Researcher: The target is a polymerase beta nucleotidyltransferase domain-containing protein from unclassified Bacteroidota.

Target sequence: MSASSSDLATALARVLRAQRGVRFAVLYGSHAEGRATPVSDLDVAVYVDDAGDVLAVAAVLDEAFPEVHVDLVDLSVQPSLVYYEILASGRLLFARDDAFFKKEKLRVMREYLDFRPTYERMLDAMDRRIEAGDYGQPA

Starting minibinder sequence: SRREARIRQFTLRIRALRVEFEAAKAQGREAEYAYVKRMGKALMFYGRKYGRSDSPELREAIEDFERALQ

All structures and binding effects here are predicted by computation, and none is measured.

What happens when the binder takes Leu12 to Ala and Arg52 to Gln?

Modeller: That mutant ranks worse, so the starting design remains the current lead. In the lead, Leu12 on helix 1 rests against target Ile130, and Arg52, in a loop, forms salt bridges with target Asp41 and Asp43. The mutant has no reliable pose. The shorter side chain or the lost charge could be responsible, but their effects cannot be separated.

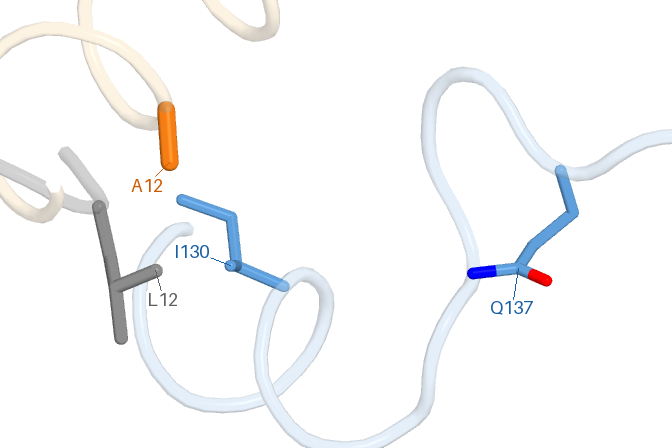
Leu12 to Ala near target Ile130 and Gln137, with the old side chain gray, the new one orange and target residues blue. In every panel, a dashed line is a polar contact in that particular model; the text follows the consensus of the predictions, so the two can differ.

Researcher: What about Phe45 to Leu, on the binder's helix 2?

Modeller: It is a far poorer predicted binder. Phe45 lies against target Tyr28, Val82, Glu85 and Ile86, and with leucine the binder cannot be placed with confidence. Leucine is still hydrophobic, which suggests that this patch needs the size or flat face of the ring.

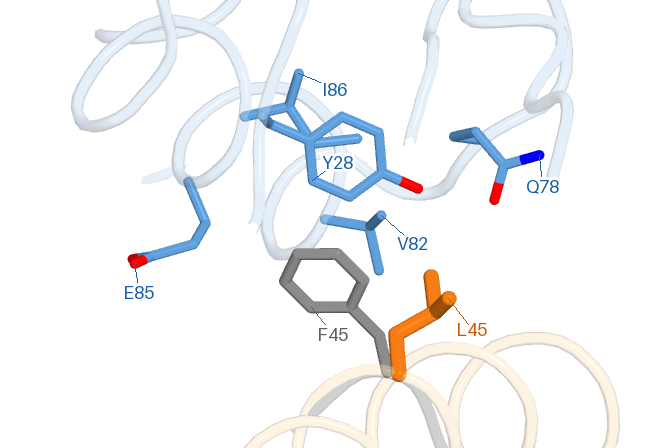
Phe45 to Leu, overlaid on the earlier pose, with target Tyr28, Val82, Glu85 and Ile86.

Researcher: And Gln9 to Asn with Arg13 to Trp, both on helix 1?

Modeller: The pair is predicted to be highly deleterious. Gln9 only grazes target Asp127, whereas Arg13 forms a salt bridge with it and lies along target Leu123 and Met126. The mutant's pose is uncertain. A bulky, neutral ring may be a poor replacement for arginine, although Asn9 could contribute too.

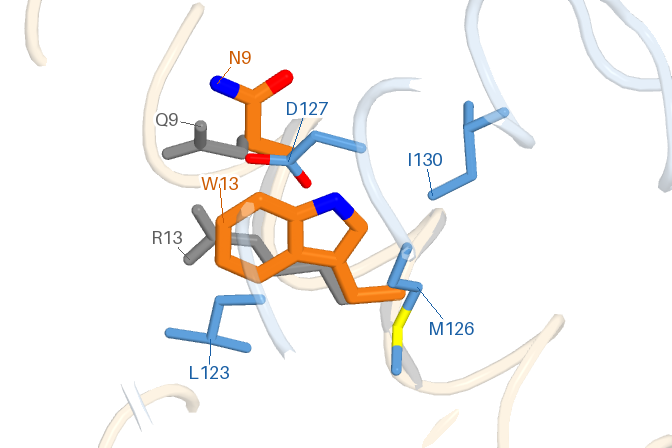
Arg13 to Trp and Gln9 to Asn, overlaid on the earlier pose, with target Leu123, Met126, Asp127 and Ile130.

Researcher: How does Arg13 to Glu fare alone?

Modeller: It ranks far worse, again without a dependable pose. Glutamate would put a negative charge near target Asp127, and it has less reach along target Leu123 and Met126. Both charge and shape plausibly matter.

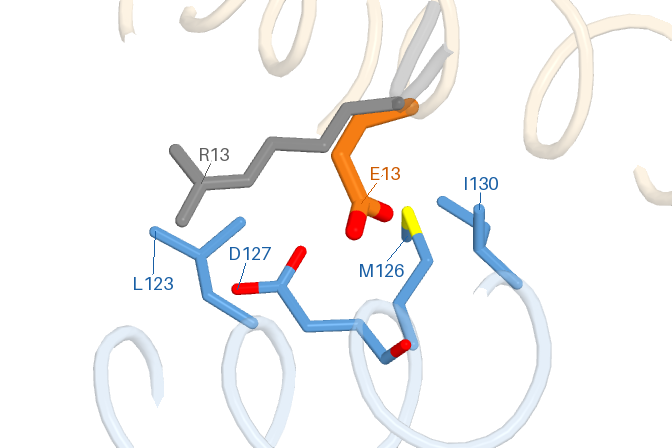
Arg13 to Glu, overlaid on the earlier pose, with target Leu123, Met126, Asp127 and Ile130.

Researcher: What does Ala42 to Val do on helix 2?

Modeller: This mutant ranks far better and becomes the current lead. Alanine touches only target Leu81, while valine also reaches Pro79, Val82 and Tyr119, apparently filling a hydrophobic hollow of about its size. Elsewhere, binder Phe45 gains target Val73, and binder Lys49 gains a hydrogen bond to target Tyr28 and a salt bridge with Asp71. Binder Tyr46 loses its packing against target Glu85, though it hydrogen bonds to that residue.

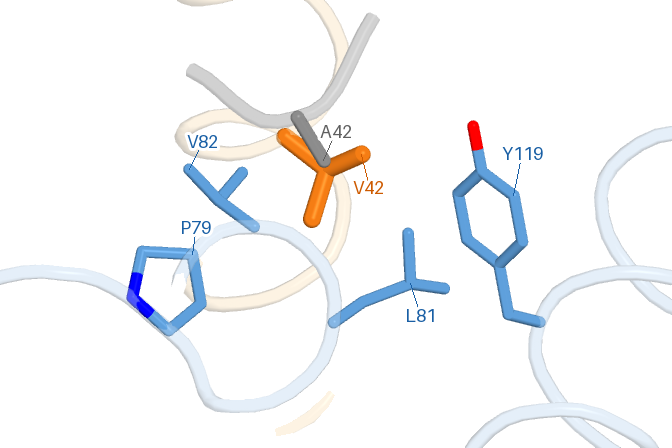
Ala42 to Val among target Pro79, Leu81, Val82 and Tyr119.

Researcher: With Val42 in place, what about Ala16 to Met and Tyr46 to Phe?

Modeller: Together they are predicted to be harmful. Ala16, on helix 1, sits against target Met126, Ile130 and Tyr135, and methionine adds Arg129. On helix 2, Phe46 touches target Glu85 but lacks the hydroxyl that bonded to it, and it leaves target Val82. Despite some gains elsewhere, binder Glu20 also loses its hydrogen bond to target Tyr135. Crowding at position 16 or the missing hydroxyl might explain the decline.

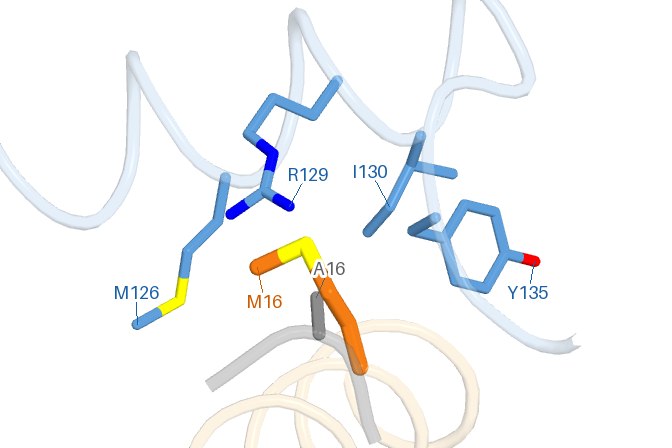
Ala16 to Met beside target Met126, Arg129, Ile130 and Tyr135.

Researcher: How does Arg13 to Lys compare with the current lead?

Modeller: It is a much poorer predicted binder. Lysine keeps the salt bridge with target Asp127 and the contacts with Leu123 and Met126, even adding Ile130, so its own contacts do not explain the drop. However, binder Ala16 loses target Met126 and Ile130, and binder Val19 loses target Tyr135. Arginine's shape may help seat helix 1 in a way that positive charge alone cannot.

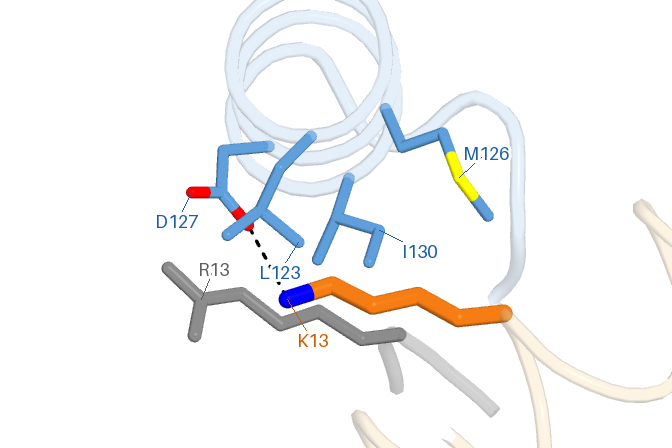
Arg13 to Lys with target Leu123, Met126, Asp127 and Ile130.

Researcher: What comes of Leu12 to Ile with Glu20 to Asp?

Modeller: These helix 1 substitutions are predicted to be neutral, and the lead stays. Isoleucine still meets target Ile130. Aspartate, although shorter, preserves the salt bridge with target Arg129 and both the hydrogen bond and the packing with Tyr135. Similar chemistry seems sufficient here.

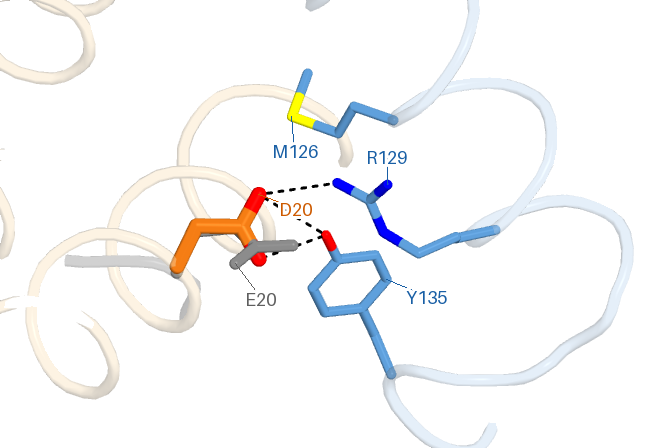
Glu20 to Asp with target Met126, Arg129 and Tyr135.

Researcher: And Glu20 to Val with Lys49 to Pro?

Modeller: That combination ranks far worse. Val20 still touches target Tyr135 but cannot hydrogen bond to it or pair with Arg129. Pro49 gives up lysine's contacts with target Tyr28 and its salt bridges with Asp43 and Asp71. Proline may also distort helix 2, since it lacks a backbone amide hydrogen. Both helices lose polar contacts, so neither substitution can be singled out.

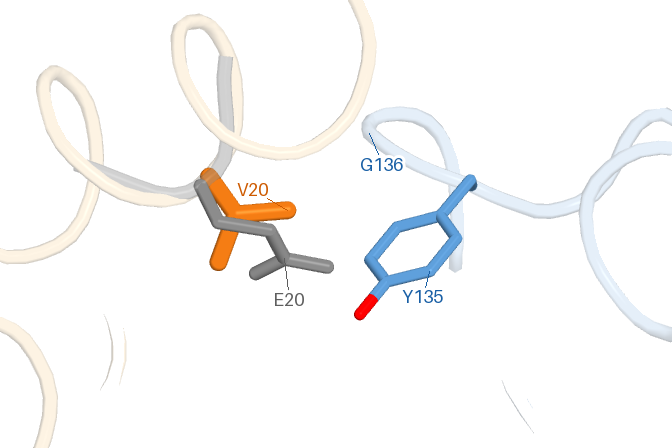
Glu20 to Val, with the old binder overlaid on the new pose, near target Tyr135 and Gly136.

Researcher: What about Arg38 to Tyr and Tyr46 to Ser, on helix 2?

Modeller: The result is a poorer predicted binder. Tyr38 keeps arginine's contact with target Phe115, adds Pro79 and Leu81, and hydrogen bonds to Ser80. Ser46, however, no longer reaches target Val82 or Glu85, and binder Tyr35, Met39 and Phe45 each lose some packing. Those losses may outweigh the gains. Both mutants lacking Tyr46 rank worse, but each carries another substitution.

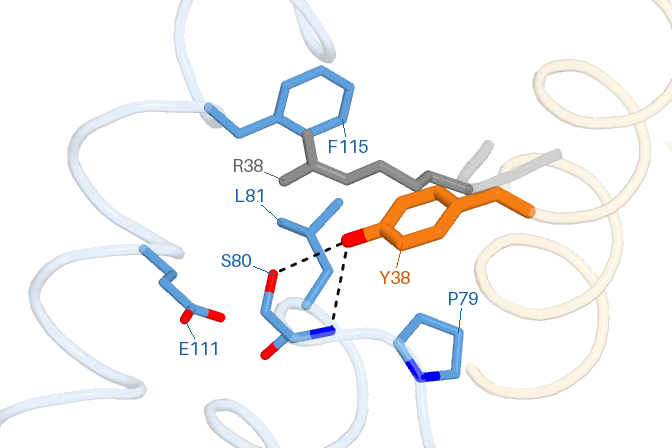
Arg38 to Tyr with target Pro79, Ser80, Leu81 and Phe115.

Researcher: What is the effect of Val42 to Ile?

Modeller: It is predicted to be deleterious. Isoleucine meets the same target residues as valine: Pro79, Leu81, Val82 and Tyr119. Contacts shift around it, though. Some appear, but binder Met39 loses target Leu123, binder Phe45 loses target Val73, and binder Lys49 loses its hydrogen bond to target Tyr28. Valine probably fills the hollow already, so an extra carbon nudges the helix.

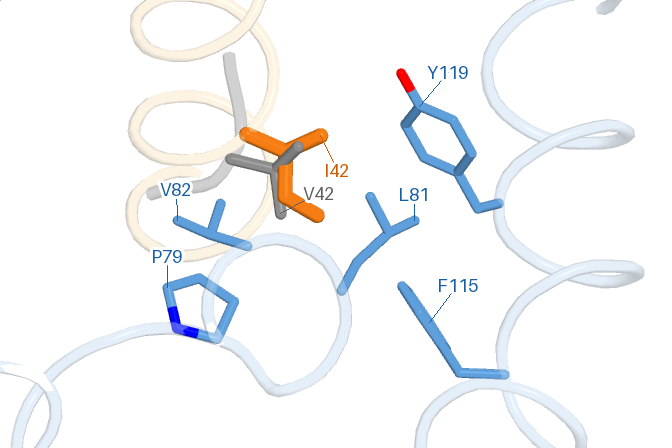
Val42 to Ile among target Pro79, Leu81, Val82 and Tyr119.

Researcher: How about Arg13 to Trp together with Met39 to Trp?

Modeller: This mutant ranks far worse and has no trustworthy pose. In the lead, Met39 on helix 2 nestles against target Tyr119, Met122 and Leu123, and binder Arg13 shares Leu123 while pairing with target Asp127. Large, rigid rings may not fit there. Other replacements of Arg13 do as badly with Met39 intact, so this says little about Trp39 itself.

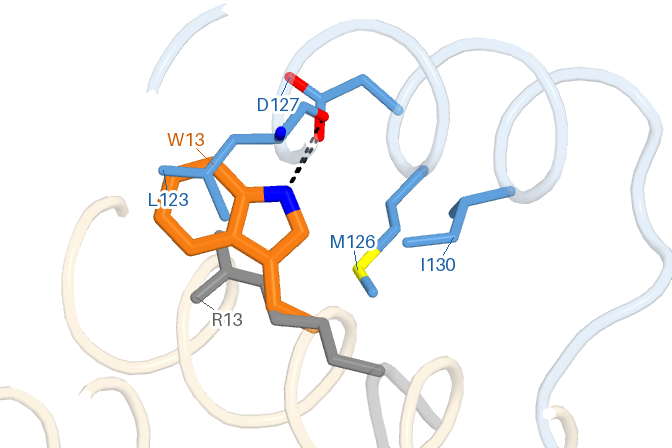
Arg13 to Trp with target Leu123, Met126, Asp127 and Ile130.

Researcher: What happens with Leu17 to Ala and Tyr35 to Gln?

Modeller: The pair is predicted to be beneficial, and both join Val42 in the current lead. On helix 1, Leu17 leans on target Met126, which alanine only brushes. On helix 2, position 35 keeps target Thr118 and exchanges Phe115 for Met122. Binder Leu12, Val36 and Met39 gain target Gln137, Met122 and Met126 respectively, while binder Arg13 loses Met126. Smaller side chains may let their neighbours settle against the target, but the credit belongs to the pair.

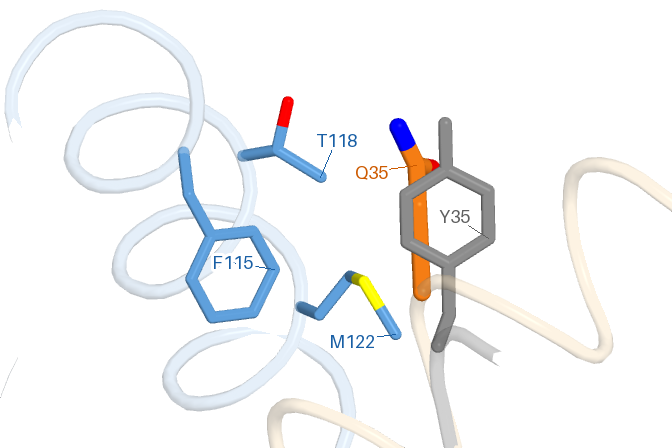
Tyr35 to Gln with target Phe115, Thr118 and Met122.

Researcher: From that lead, what does Lys41 to Arg do?

Modeller: It ranks about the same and is not kept. Either side chain reaches from helix 2 to target Pro79, as might be expected of long, flexible, positive residues. Binder Leu12 loses target Gln137 at no evident cost.

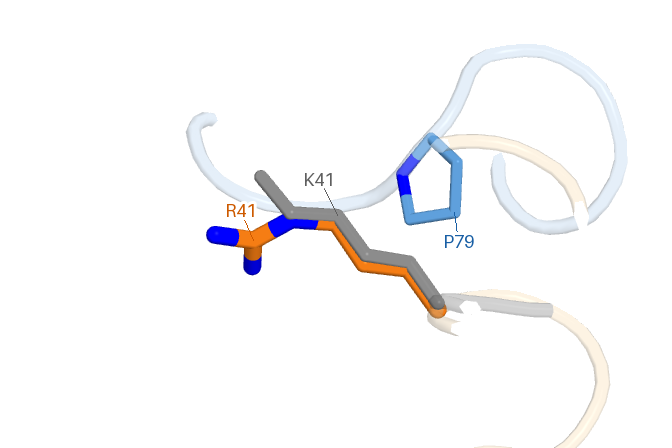
Lys41 to Arg beside target Pro79.

Researcher: And Asp54 to Lys?

Modeller: The charge reversal is predicted to be harmless, leaving the lead unchanged. Neither residue at this binder loop position makes a lasting contact with the target, which probably explains the tolerance.

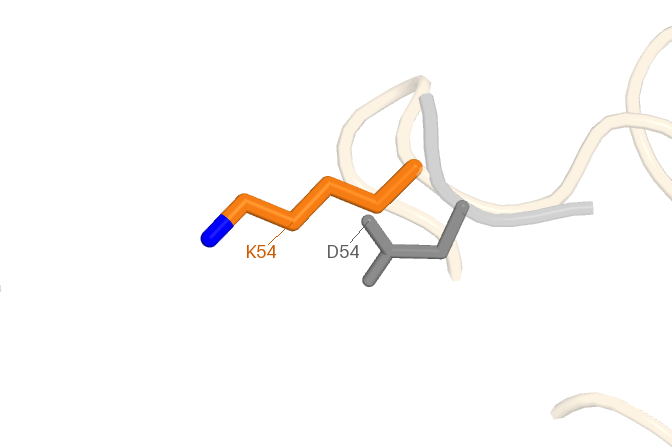
Asp54 to Lys, with no target residue near enough to be drawn.

Researcher: How do Leu12 to Ile and Arg38 to Glu fare?

Modeller: They give an equally good predicted binder, and the lead stays. Ile12 retains target Ile130 but not Gln137. Glu38 loses the hydrogen bond to target Ser80, keeps Phe115 and adds Pro79. Position 38 therefore seems not to require a positive charge, perhaps because the carbon portion of either side chain can lie against the target's ring.

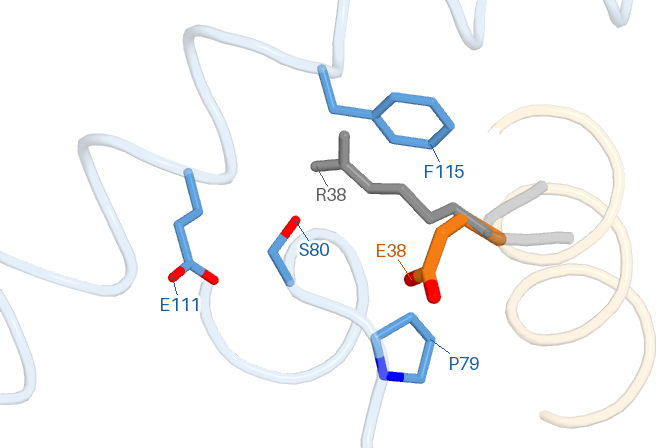
Arg38 to Glu with target Pro79, Ser80, Glu111 and Phe115.

Researcher: What about Arg6 to Lys with Gln27 to Glu?

Modeller: The mutant ranks level with the lead and is not carried forward. Both positions are on helix 1, and neither engages the target steadily before or after, so there appears to be little to disturb.

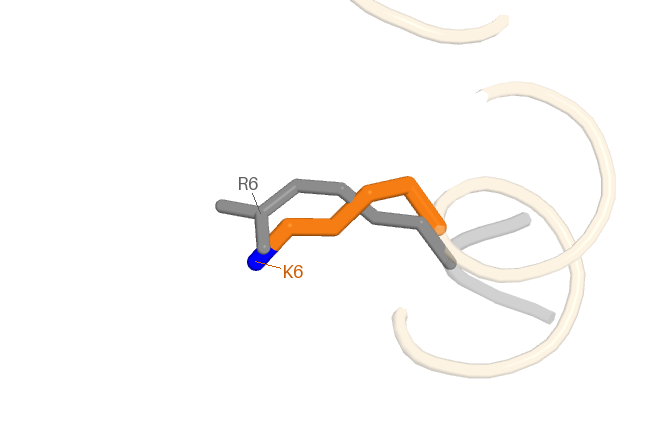
Arg6 to Lys, with no target residue close enough to show.

Researcher: What does Arg52 to Glu do?

Modeller: It is predicted to be neutral, so arginine stays. Although this loop residue pairs with target Asp41 and Asp43 in the starting design, in the current lead it only skims target Asp71. Glutamate makes no persistent contact. With binder Lys49 now serving that acidic patch, the charge at position 52 may matter little.

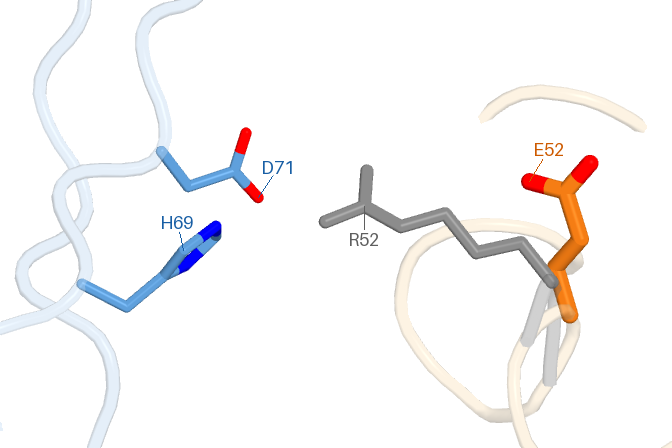
Arg52 to Glu near target His69 and Asp71.

Researcher: And Lys41 to Leu?

Modeller: The ranking hardly moves, and the lead is retained. Lysine rests on target Pro79, while leucine makes only glancing contact. Together with the arginine mutant, this suggests that neither the charge nor that contact contributes much.

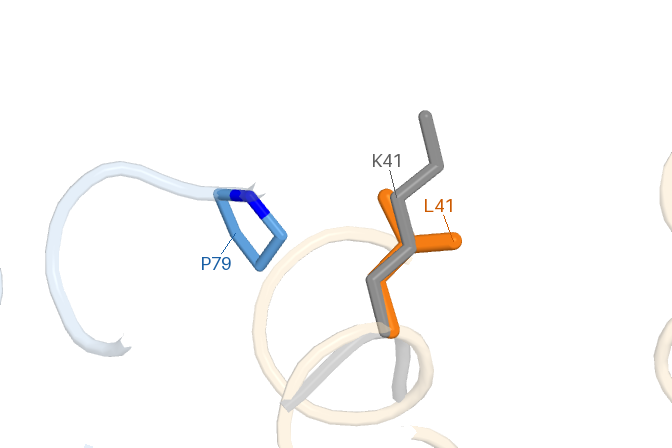
Lys41 to Leu beside target Pro79.

Researcher: Which design is best overall?

Modeller: It is the one carrying Leu17 to Ala, Tyr35 to Gln and Ala42 to Val. It ranks far better than the start, and its interface is predicted with confidence.

Final sequence: SRREARIRQFTLRIRAARVEFEAAKAQGREAEYAQVKRMGKVLMFYGRKYGRSDSPELREAIEDFERALQ

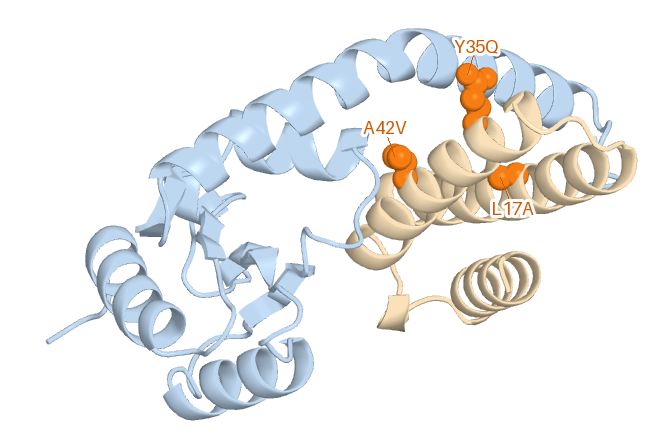
The whole final complex, with the target pale blue, the binder pale orange and side chains that differ from the start as orange spheres.

Researcher: What does this target want from a binder?

Modeller: The predictions most clearly favor valine at binder position 42, phenylalanine at 45 and arginine at 13. Val42 fits among target Pro79, Leu81, Val82 and Tyr119, where alanine seems too small and isoleucine too large. Phe45 ends up against target Val73, Gln78 and Val82. Arg13 lies along target Leu123 and pairs with Asp127.

Evidence from paired substitutions is less certain. On helix 1, it favors leucine or isoleucine at 12 against target Ile130, a small residue at 16, and an acid at 20 for target Arg129 and Tyr135. On helix 2, it favors tyrosine at 46 for target Val82 and Glu85, and lysine at 49 for target Tyr28, Asp43 and Asp71. Binder Ala17 and Gln35 are favored together, with binder Met39 lying against target Tyr119, Met122 and Met126. Binder positions 6, 27, 41, 52 and 54 tolerate the substitutions made in the final lead, and 38 accepts glutamate.

The predictions argue against replacing Arg13, even with lysine, trading Phe45 for leucine, or stripping the polar contacts at 20 and 49 together. They also discourage adding bulk just to touch more of the target, since a side chain's gains can come with losses for its neighbours.